Designing a nanobody against barrier-to-autointegration factor

Barrier-to-autointegration factor is a small DNA-binding protein found in animals. The site considered here is mostly helical, with loops at its edges, and mixes hydrophobic side chains with polar groups.

Target sequence: MTTSQKHRDFVGEPMGDKPVRCLAGIGEVLGQKLECRGFDKAYMVLGQFLVLKKDEDLFREWLNDICGANAKQSQDCFECLREWCDAFL

Starting nanobody sequence: EVQLVESGGGLVQPGGSLTLSCAASGFTFSTIVEAWYRQAPGKKRELVAYIFNNGIIGYMDSVKGRFTISRDNAKNSVYLQMNSLRAEDTAVYYCAKIVYGSSGSSGDVIAYWGQGTLVTVSS

A model of the two together, with the target as the first chain:
């Protein structure tokens, strides 16, 4: 699987206070929807990922429900968070 | 010392209600999310409900409409109001708190767990 530059940039350093749009798969449209629902920082999406115990199906279903992410977008976001966690947690 | 302590479990009849409490002490880190999980005998621990620092709340489908999560910041406590209890709600209930550290590493994410409180729903 080929990872995007956005993915590589995200997983290469601590998450900090990065906005949610820095996550792979989350562009301007999805980012705005997440922000409107109170998920303005990437670490908040990480929090959801962790409460779902990194379960791929549950996380991608949630992401579709909350911001309308399609299959590609939710896959990219999931893999980005999984790899970040593998590197830093 | 950082601690989470659950209370409020017990024996209750089907259709009854219980309120679980989770008191936190010793925390100096920023909270991301607090959650309730449960584990029935022979089963995996499963998420029940969660509440984010900004008030966002979520529930598993099996408890929606019956359980309510809430938080009292003044008491550093999270609650789970359980109504219309069923036999399948019998489990040890655990609270968890996920914090995002403010140390020199922004990658510090720590999960804390309580020791659990038993809820038994039986005739």
């Amino acid at each position: 699987m080929t990872t995007s530059q956005k993915h590589r940039d995200f997983v290469g350093e601590p998450m900090g206070d990065k906005p949610v749009r820095c996550l792979a798969g989350i562009g301007e449209v999805l980012g705005q929807k997440l922000e409107c629902r109170g998920f303005d920082k990437a670490y908040m999406v990480l929090g959801q990922f962790l409460v779902l115990k990194k379960d791929e199906d549950l996380f991608r279903e949630w992401l579709n429900d909350i911001c309308g992410a399609n299959a590609k977008q939710s896959q990219d976001c999931f893999e980005c968070l999984r790899e970040w966690c593998d590197a830093f947690l | 010392e950082v601690q989470l302590v659950e209370s409020g479990g017990g024996l209750v009849q089907p259709g009854g209600s219980l309120t679980l409490s989770c008191a936190a002490s010793g925390f100096t880190f920023s909270t991301i999310v607090e959650a309730w999980y449960r584990q029935a005998p022979g089963k995996k621990r499963e998420l029940v409900a969660y509440i984010f620092n900004n008030g966002i709340i979520g529930y598993m489908d099996s408890v929606k409409g019956r359980f309510t999560i809430s938080r009292d910041n003044a008491k550093n406590s999270v609650y789970l109001q359980m109504n219309s209890l069923r036999a399948e709600d019998t489990a040890v209930y655990y609270c968890a708190k996920i914090v995002y550290g403010s140390s020199g590493s922004s990658g510090d994410v720590i999960a804390y767990w309580g020791q659990g409180t038993l809820v038994t729903v039986s005739s």

Residues are numbered sequentially along each chain, not by an antibody scheme. The binder meets the site with its three variable loops, CDR1 to CDR3, and part of its framework. Every structure and binding outcome below is computed rather than measured. Each variant is made from, and compared with, the best design so far, called the working design.

1. Would you keep or drop a substitution of Phe52 to Thr in the binder's CDR2? Drop it; predicted binding suffers badly. The phenylalanine ring lies against the target's Phe39, Met44, Gly47 and Gln48, whereas the variant has no reliable placement on the target. Threonine is probably too small and polar to cover this patch.

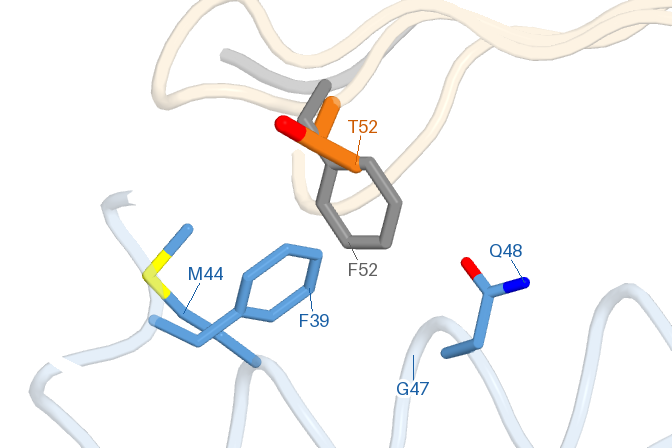
Phe52 to Thr is overlaid on the working design's pose, with the old side chain gray, the new one orange, and target Phe39, Met44, Gly47 and Gln48 blue. Throughout, dashed lines are the polar contacts of just the one model drawn; only those that persist from model to model count as bonds in the text.

2. Does changing Phe52 to Tyr, with Asp108 to Ser in CDR3, improve, impair or maintain binding? It likely improves it, and both substitutions enter the working design. Tyr52 stays against target Phe39 and Met44, adding hydrogen bonds to Gln48 and the backbones of Met44 and Gln48. Binder Leu47 gains contact with target Val51, while binder Tyr50 loses its hydrogen bond to Gln48. Position 108 makes no lasting contact either way, but the paired change leaves the credit unassigned.

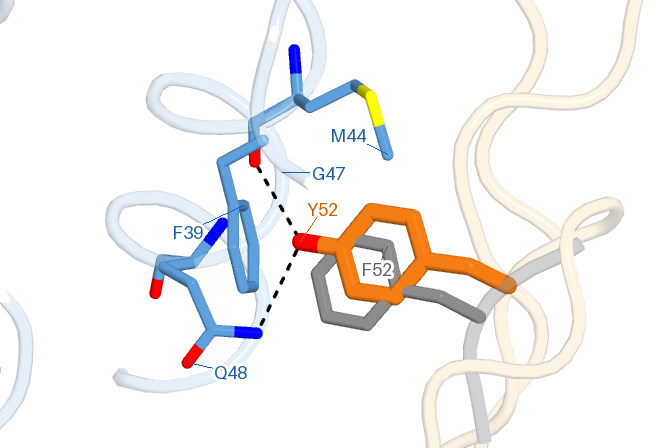
Phe52 to Tyr is shown with target Phe39, Met44, Gly47 and Gln48.

3. After a change of Tyr50 to Arg in CDR2, does binding go down? Yes, it is predicted to fall steeply. Tyr50 rests against target Gln48, and with arginine no convincing complex emerges. A flexible, charged chain seems a poor replacement for the flat ring.

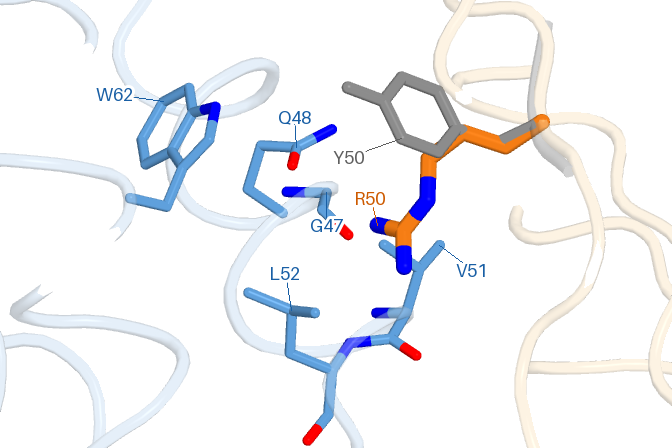
Tyr50 to Arg is overlaid beside target Gln48, Val51 and Trp62.

4. Suppose we change Ile56 to Tyr in CDR2 and Val109 to Leu in CDR3: is this a poorer binder? No, it is predicted to be a better one, and it becomes the working design. Ile56 touches target Gly38 and Phe39; tyrosine keeps Phe39, reaches Ile66 and hydrogen bonds to Trp62. Position 109 keeps target Leu46 and trades Leu89 for Leu50. Binder Tyr50 also regains its bond to Gln48 and meets Val51, while binder Asn54 settles against Gly38. Tyrosine's reach and hydroxyl offer a plausible explanation, though either substitution could contribute.

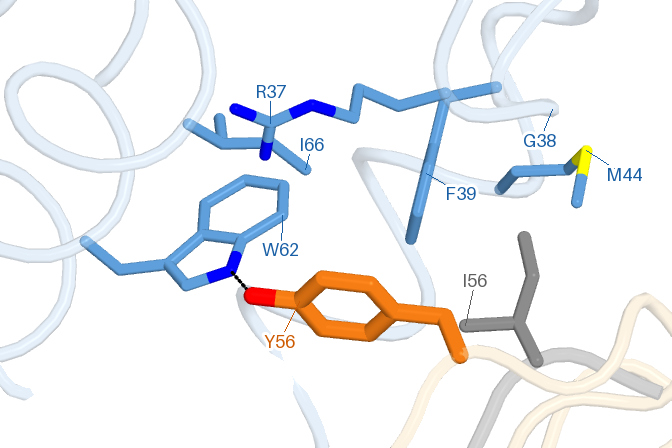
Ile56 to Tyr is shown with target Gly38, Phe39, Trp62 and Ile66.

5. How do Tyr52 to Leu and Leu109 to Phe alter the interaction? The modelled interaction is greatly diminished. Tyr52 normally engages target Phe39, Met44 and Gln48, and Leu109 touches Leu46 and Leu50, but this variant cannot be placed with confidence. The cause could be the lost ring at 52, the added bulk at 109, or both.

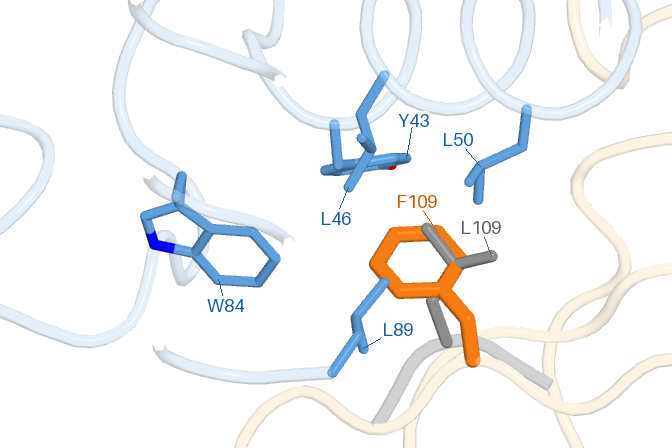
Leu109 to Phe is shown with target Leu46, Leu50, Trp84 and Leu89.

6. Is the effect on affinity of Asn54 to Gln in CDR2, with Ser103 to His in CDR3, positive, negative or null? Negative, by prediction. Like asparagine, Gln54 touches target Gly38 and hydrogen bonds to its backbone, and neither residue at 103 holds a contact. Binder Tyr52 loses its bond to the Met44 backbone, perhaps through a small loop shift, but the contacts offer no firm explanation.

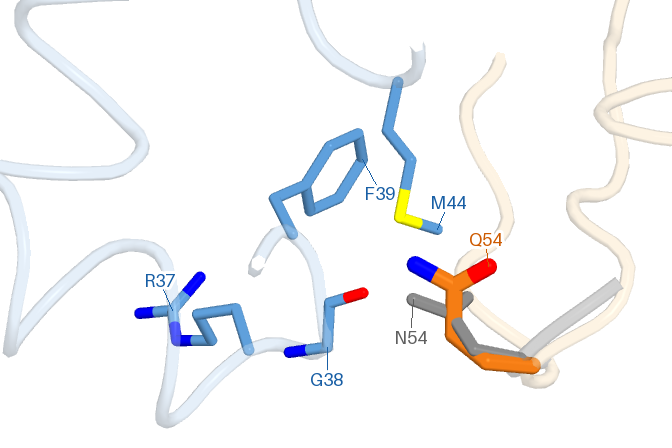
Asn54 to Gln is shown with target Arg37, Gly38, Phe39 and Met44.

7. Would you keep or drop Tyr56 to Met? Drop it; computed binding suffers heavily. Methionine still touches target Phe39 but gives up Ile66 and the hydrogen bond to Trp62. Binder Tyr50 also loses its bond to Gln48, and binder Asn54 its packing against Gly38. This single substitution suggests that a hydrophobic chain alone cannot do the work of tyrosine's ring and hydroxyl.

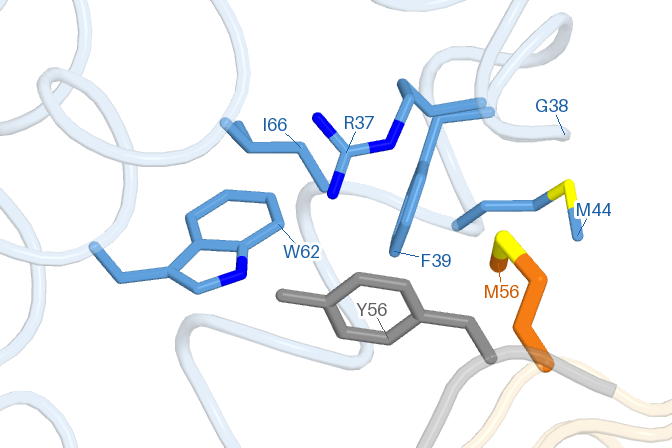
Tyr56 to Met is shown with target Phe39, Trp62 and Ile66.

8. Do Tyr56 to Lys and Leu109 to Ile improve, impair or maintain binding? They likely impair it severely. No dependable complex remains to support the contacts of position 56 with target Phe39, Trp62 and Ile66, or of 109 with Leu46 and Leu50. A charge among hydrophobic residues makes lysine the natural suspect, although this pair cannot prove it.

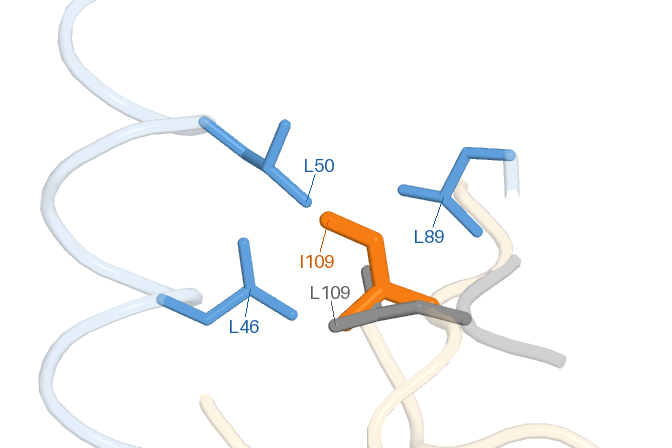
Leu109 to Ile is overlaid beside target Leu46, Leu50 and Leu89.

9. After changing Tyr50 to Phe and Tyr52 to Phe, does binding go down? Yes, predicted binding drops sharply, and the binder's position becomes uncertain. In the working design both tyrosines hydrogen bond to target Gln48, and Tyr52 also bonds to the target backbone. Phenylalanine keeps the ring and lacks only the hydroxyl, so at least one hydroxyl appears to matter.

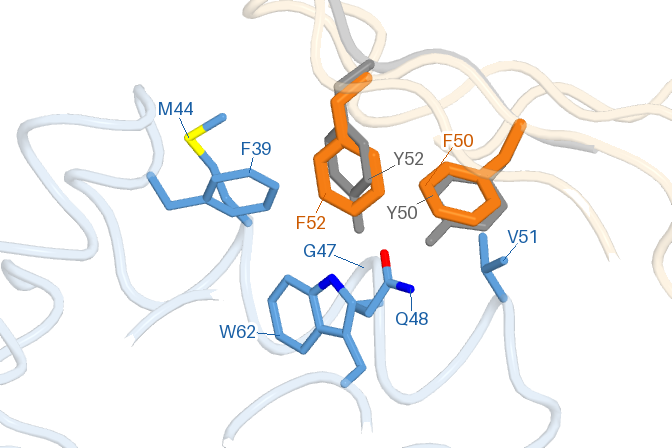
Tyr50 to Phe and Tyr52 to Phe are overlaid beside target Phe39, Met44, Gln48 and Val51.

10. Suppose CDR3 carries Gly101 to Ser and Leu109 to Ile: is the binder poorer? No, it is expected to be better, and both substitutions join the working design. Ile109 keeps target Leu46 and exchanges Leu50 for Trp84 and Leu89, while binder Asn54 gains contact with Met44. Position 101 has no stable target contact before or after. Isoleucine's branching may suit this hydrophobic patch, or serine may steady the loop. The result also strengthens the suspicion about lysine in variant 8.

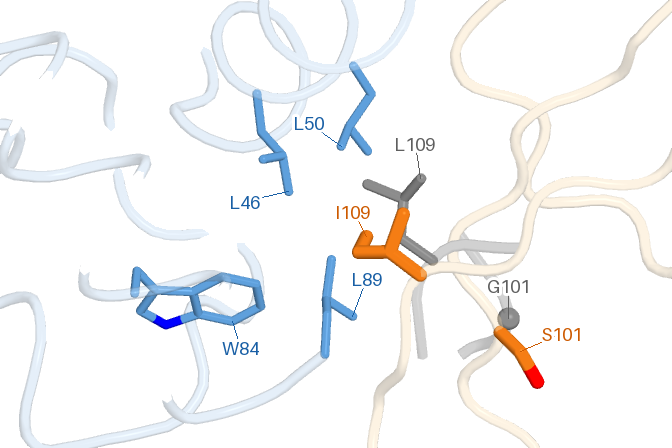
Leu109 to Ile and Gly101 to Ser are shown with target Leu46, Leu50, Trp84 and Leu89.

11. How do Ile32 to Val in CDR1 and Asn54 to Tyr alter the interaction? It is diminished in the prediction. Val32 keeps target Tyr43 and adds Met44. Tyr54 lies against Gly38, Phe39 and Met44 but lacks asparagine's hydrogen bond to the Gly38 backbone. Extra packing may not repay that loss, though the smaller residue at 32 could share the blame.

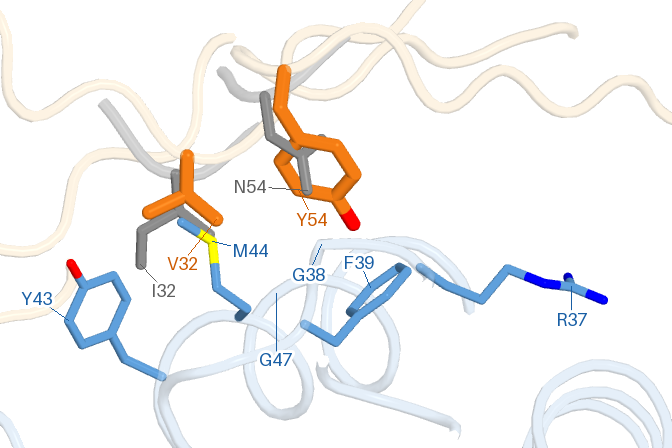
Asn54 to Tyr and Ile32 to Val are shown with target Gly38, Phe39, Tyr43 and Met44.

12. Is the effect of Ile98 to Val and Tyr100 to Leu, both in CDR3, positive, negative or null? Negative for predicted affinity. Ile98 sits against target Leu50, which the shorter valine only grazes. Leu100 touches target Tyr43 but loses tyrosine's packing and backbone hydrogen bond at Gly16, and binder Ile109 slips off Leu89. Together, the smaller side chains seem to loosen the loop's fit.

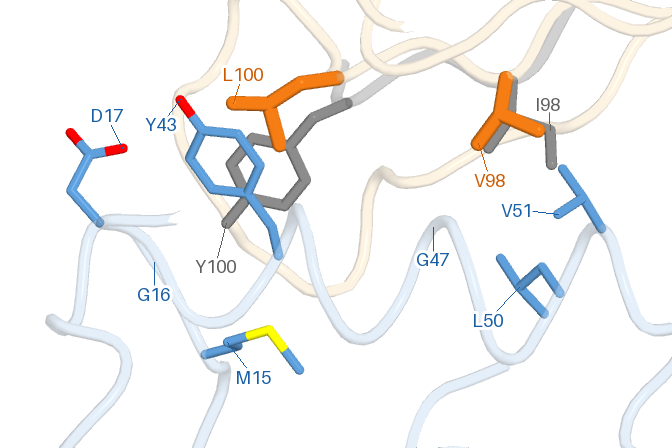
Tyr100 to Leu and Ile98 to Val are shown with target Gly16, Tyr43 and Leu50.

13. Would you keep or drop Val33 to Ser in CDR1? Drop it; modelled binding is far weaker. Valine nestles against target Gly47 and Val51, and the serine variant finds no trustworthy binding position. Glycine leaves room on the helix surface, which a small hydrophobic side chain probably fills better than a polar one.

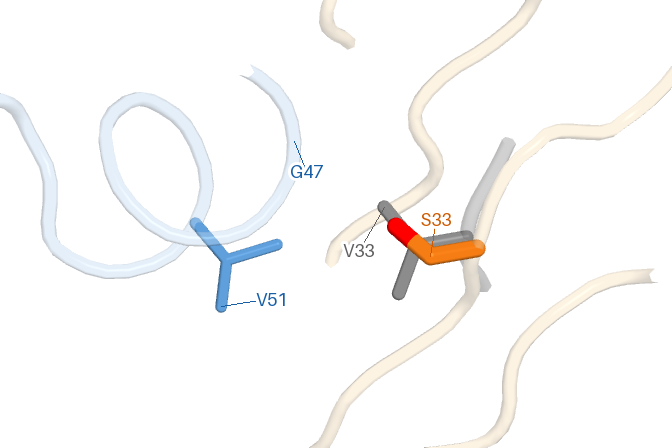
Val33 to Ser is shown with target Gly47 and Val51.

14. Do Ala35 to Val in CDR1 and Tyr52 to Thr improve, impair or maintain binding? They likely impair it greatly, leaving no well-defined complex. Ala35 only brushes target Val51, while Tyr52 covers Phe39, Met44 and Gln48. Given variant 1, threonine could account for the loss, so we learn little about valine at 35.

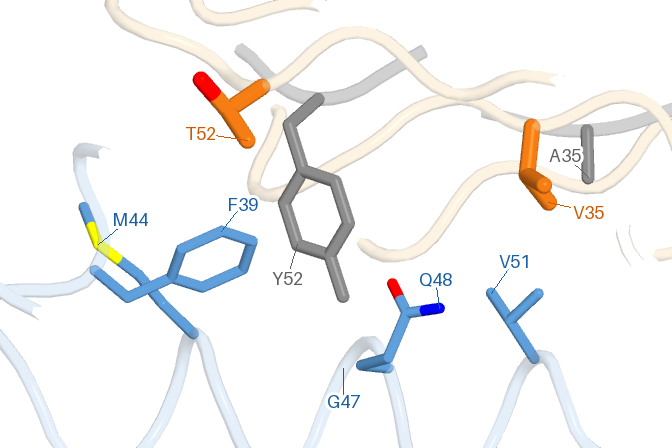
Tyr52 to Thr and Ala35 to Val are shown with target Phe39, Met44, Gln48 and Val51.

15. After Tyr52 to Phe alone, does binding go down? No, predicted binding goes up, and Phe52 returns to the working design. The ring keeps target Phe39, Met44 and Gln48 and adds Gly47, while tyrosine's hydrogen bonds disappear. Those bonds may not repay the cost of stripping water from a hydroxyl. In hindsight, variant 2 may owe its gain to Ser108, and variant 9 its loss to the missing Tyr50 hydroxyl, although the surrounding sequences differ.

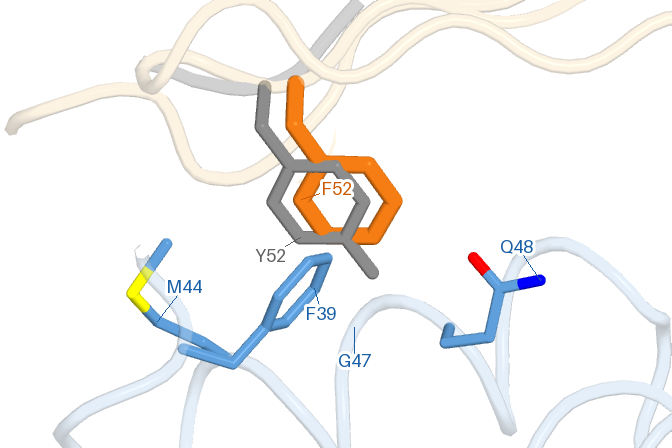
Tyr52 to Phe is shown with target Phe39, Met44, Gly47 and Gln48.

16. Suppose we change Tyr50 to Ile: is this a poorer binder? Yes, a much poorer one by prediction. Tyr50 lies against target Gln48 and Val51 and hydrogen bonds to Gln48, whereas the variant has no credible docked arrangement. Isoleucine offers neither ring nor hydroxyl, so hydrophobicity alone appears insufficient.

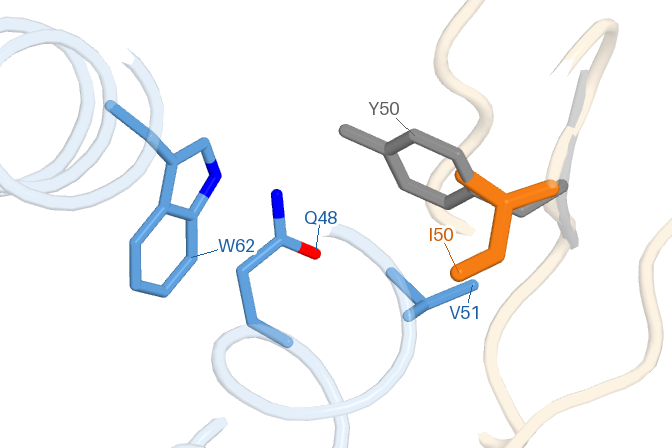
Tyr50 to Ile is overlaid beside target Gln48, Val51 and Trp62.

17. How do Tyr50 to Arg and Ile98 to Met alter the interaction? The computed interaction is strongly diminished, and the binder cannot be reliably positioned. The substitutions replace the tyrosine bonded to target Gln48 and the isoleucine resting on Leu50 and Val51. Arginine alone is enough for a large loss in variant 3, so methionine's effect remains unknown.

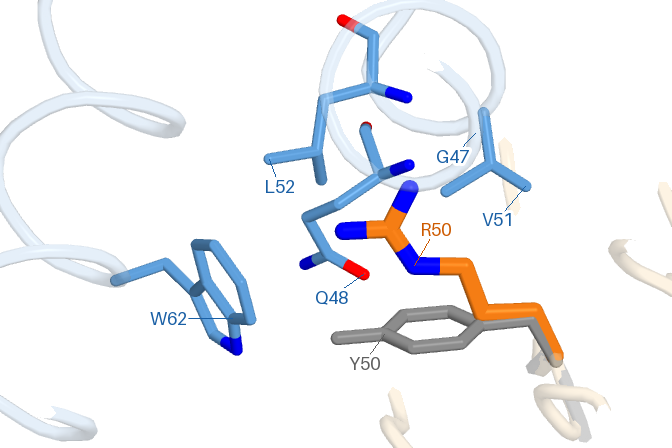
Tyr50 to Arg is overlaid beside target Gly47, Gln48, Val51, Leu52 and Trp62.

The best design overall is variant 15, predicted to bind far better than the start. It carries Ile56 to Tyr, Gly101 to Ser, Asp108 to Ser and Val109 to Ile.

Final sequence: EVQLVESGGGLVQPGGSLTLSCAASGFTFSTIVEAWYRQAPGKKRELVAYIFNNGYIGYMDSVKGRFTISRDNAKNSVYLQMNSLRAEDTAVYYCAKIVYSSSGSSGSIIAYWGQGTLVTVSS

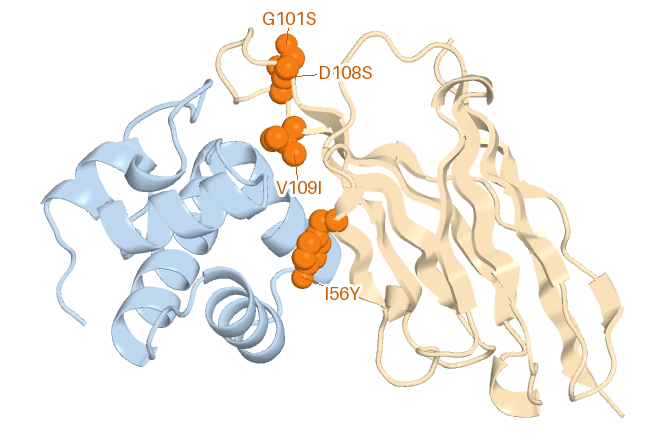
The final complex is shown with the target pale blue, the binder pale orange, and side chains that differ from the start as orange spheres.

What does this target want from a binder? The predictions favor an aromatic core in CDR2: Tyr50 bonded to target Gln48, Phe52 spread over Phe39, Met44, Gly47 and Gln48, and Tyr56 reaching Trp62 and Ile66. Beside them, the binder's Asn54 offers a short amide to the Gly38 backbone.

Around that core, the favored design uses branched hydrophobic side chains, with Val33 on target Gly47 and Val51, Ile32 on Tyr43, Ile98 on Leu50 and Val51, and Ile109 on Leu46 and Leu89. Binder Tyr100 bonds to the Gly16 backbone, and the framework's Tyr37 and Arg45, never varied, bond to target Val51 and Lys53 respectively. Support for positions 32, 54, 98, 100 and 109, and for the serines at 101 and 108, comes only from paired substitutions and is less certain.

The predictions argue against removing the rings at 50, 52 or 56, placing a positive charge at 50 or probably 56, and putting a small polar residue at 33. Hydroxyls are best judged one position at a time, since the best modelled design has them at 50 and 56 and fares better without one at 52.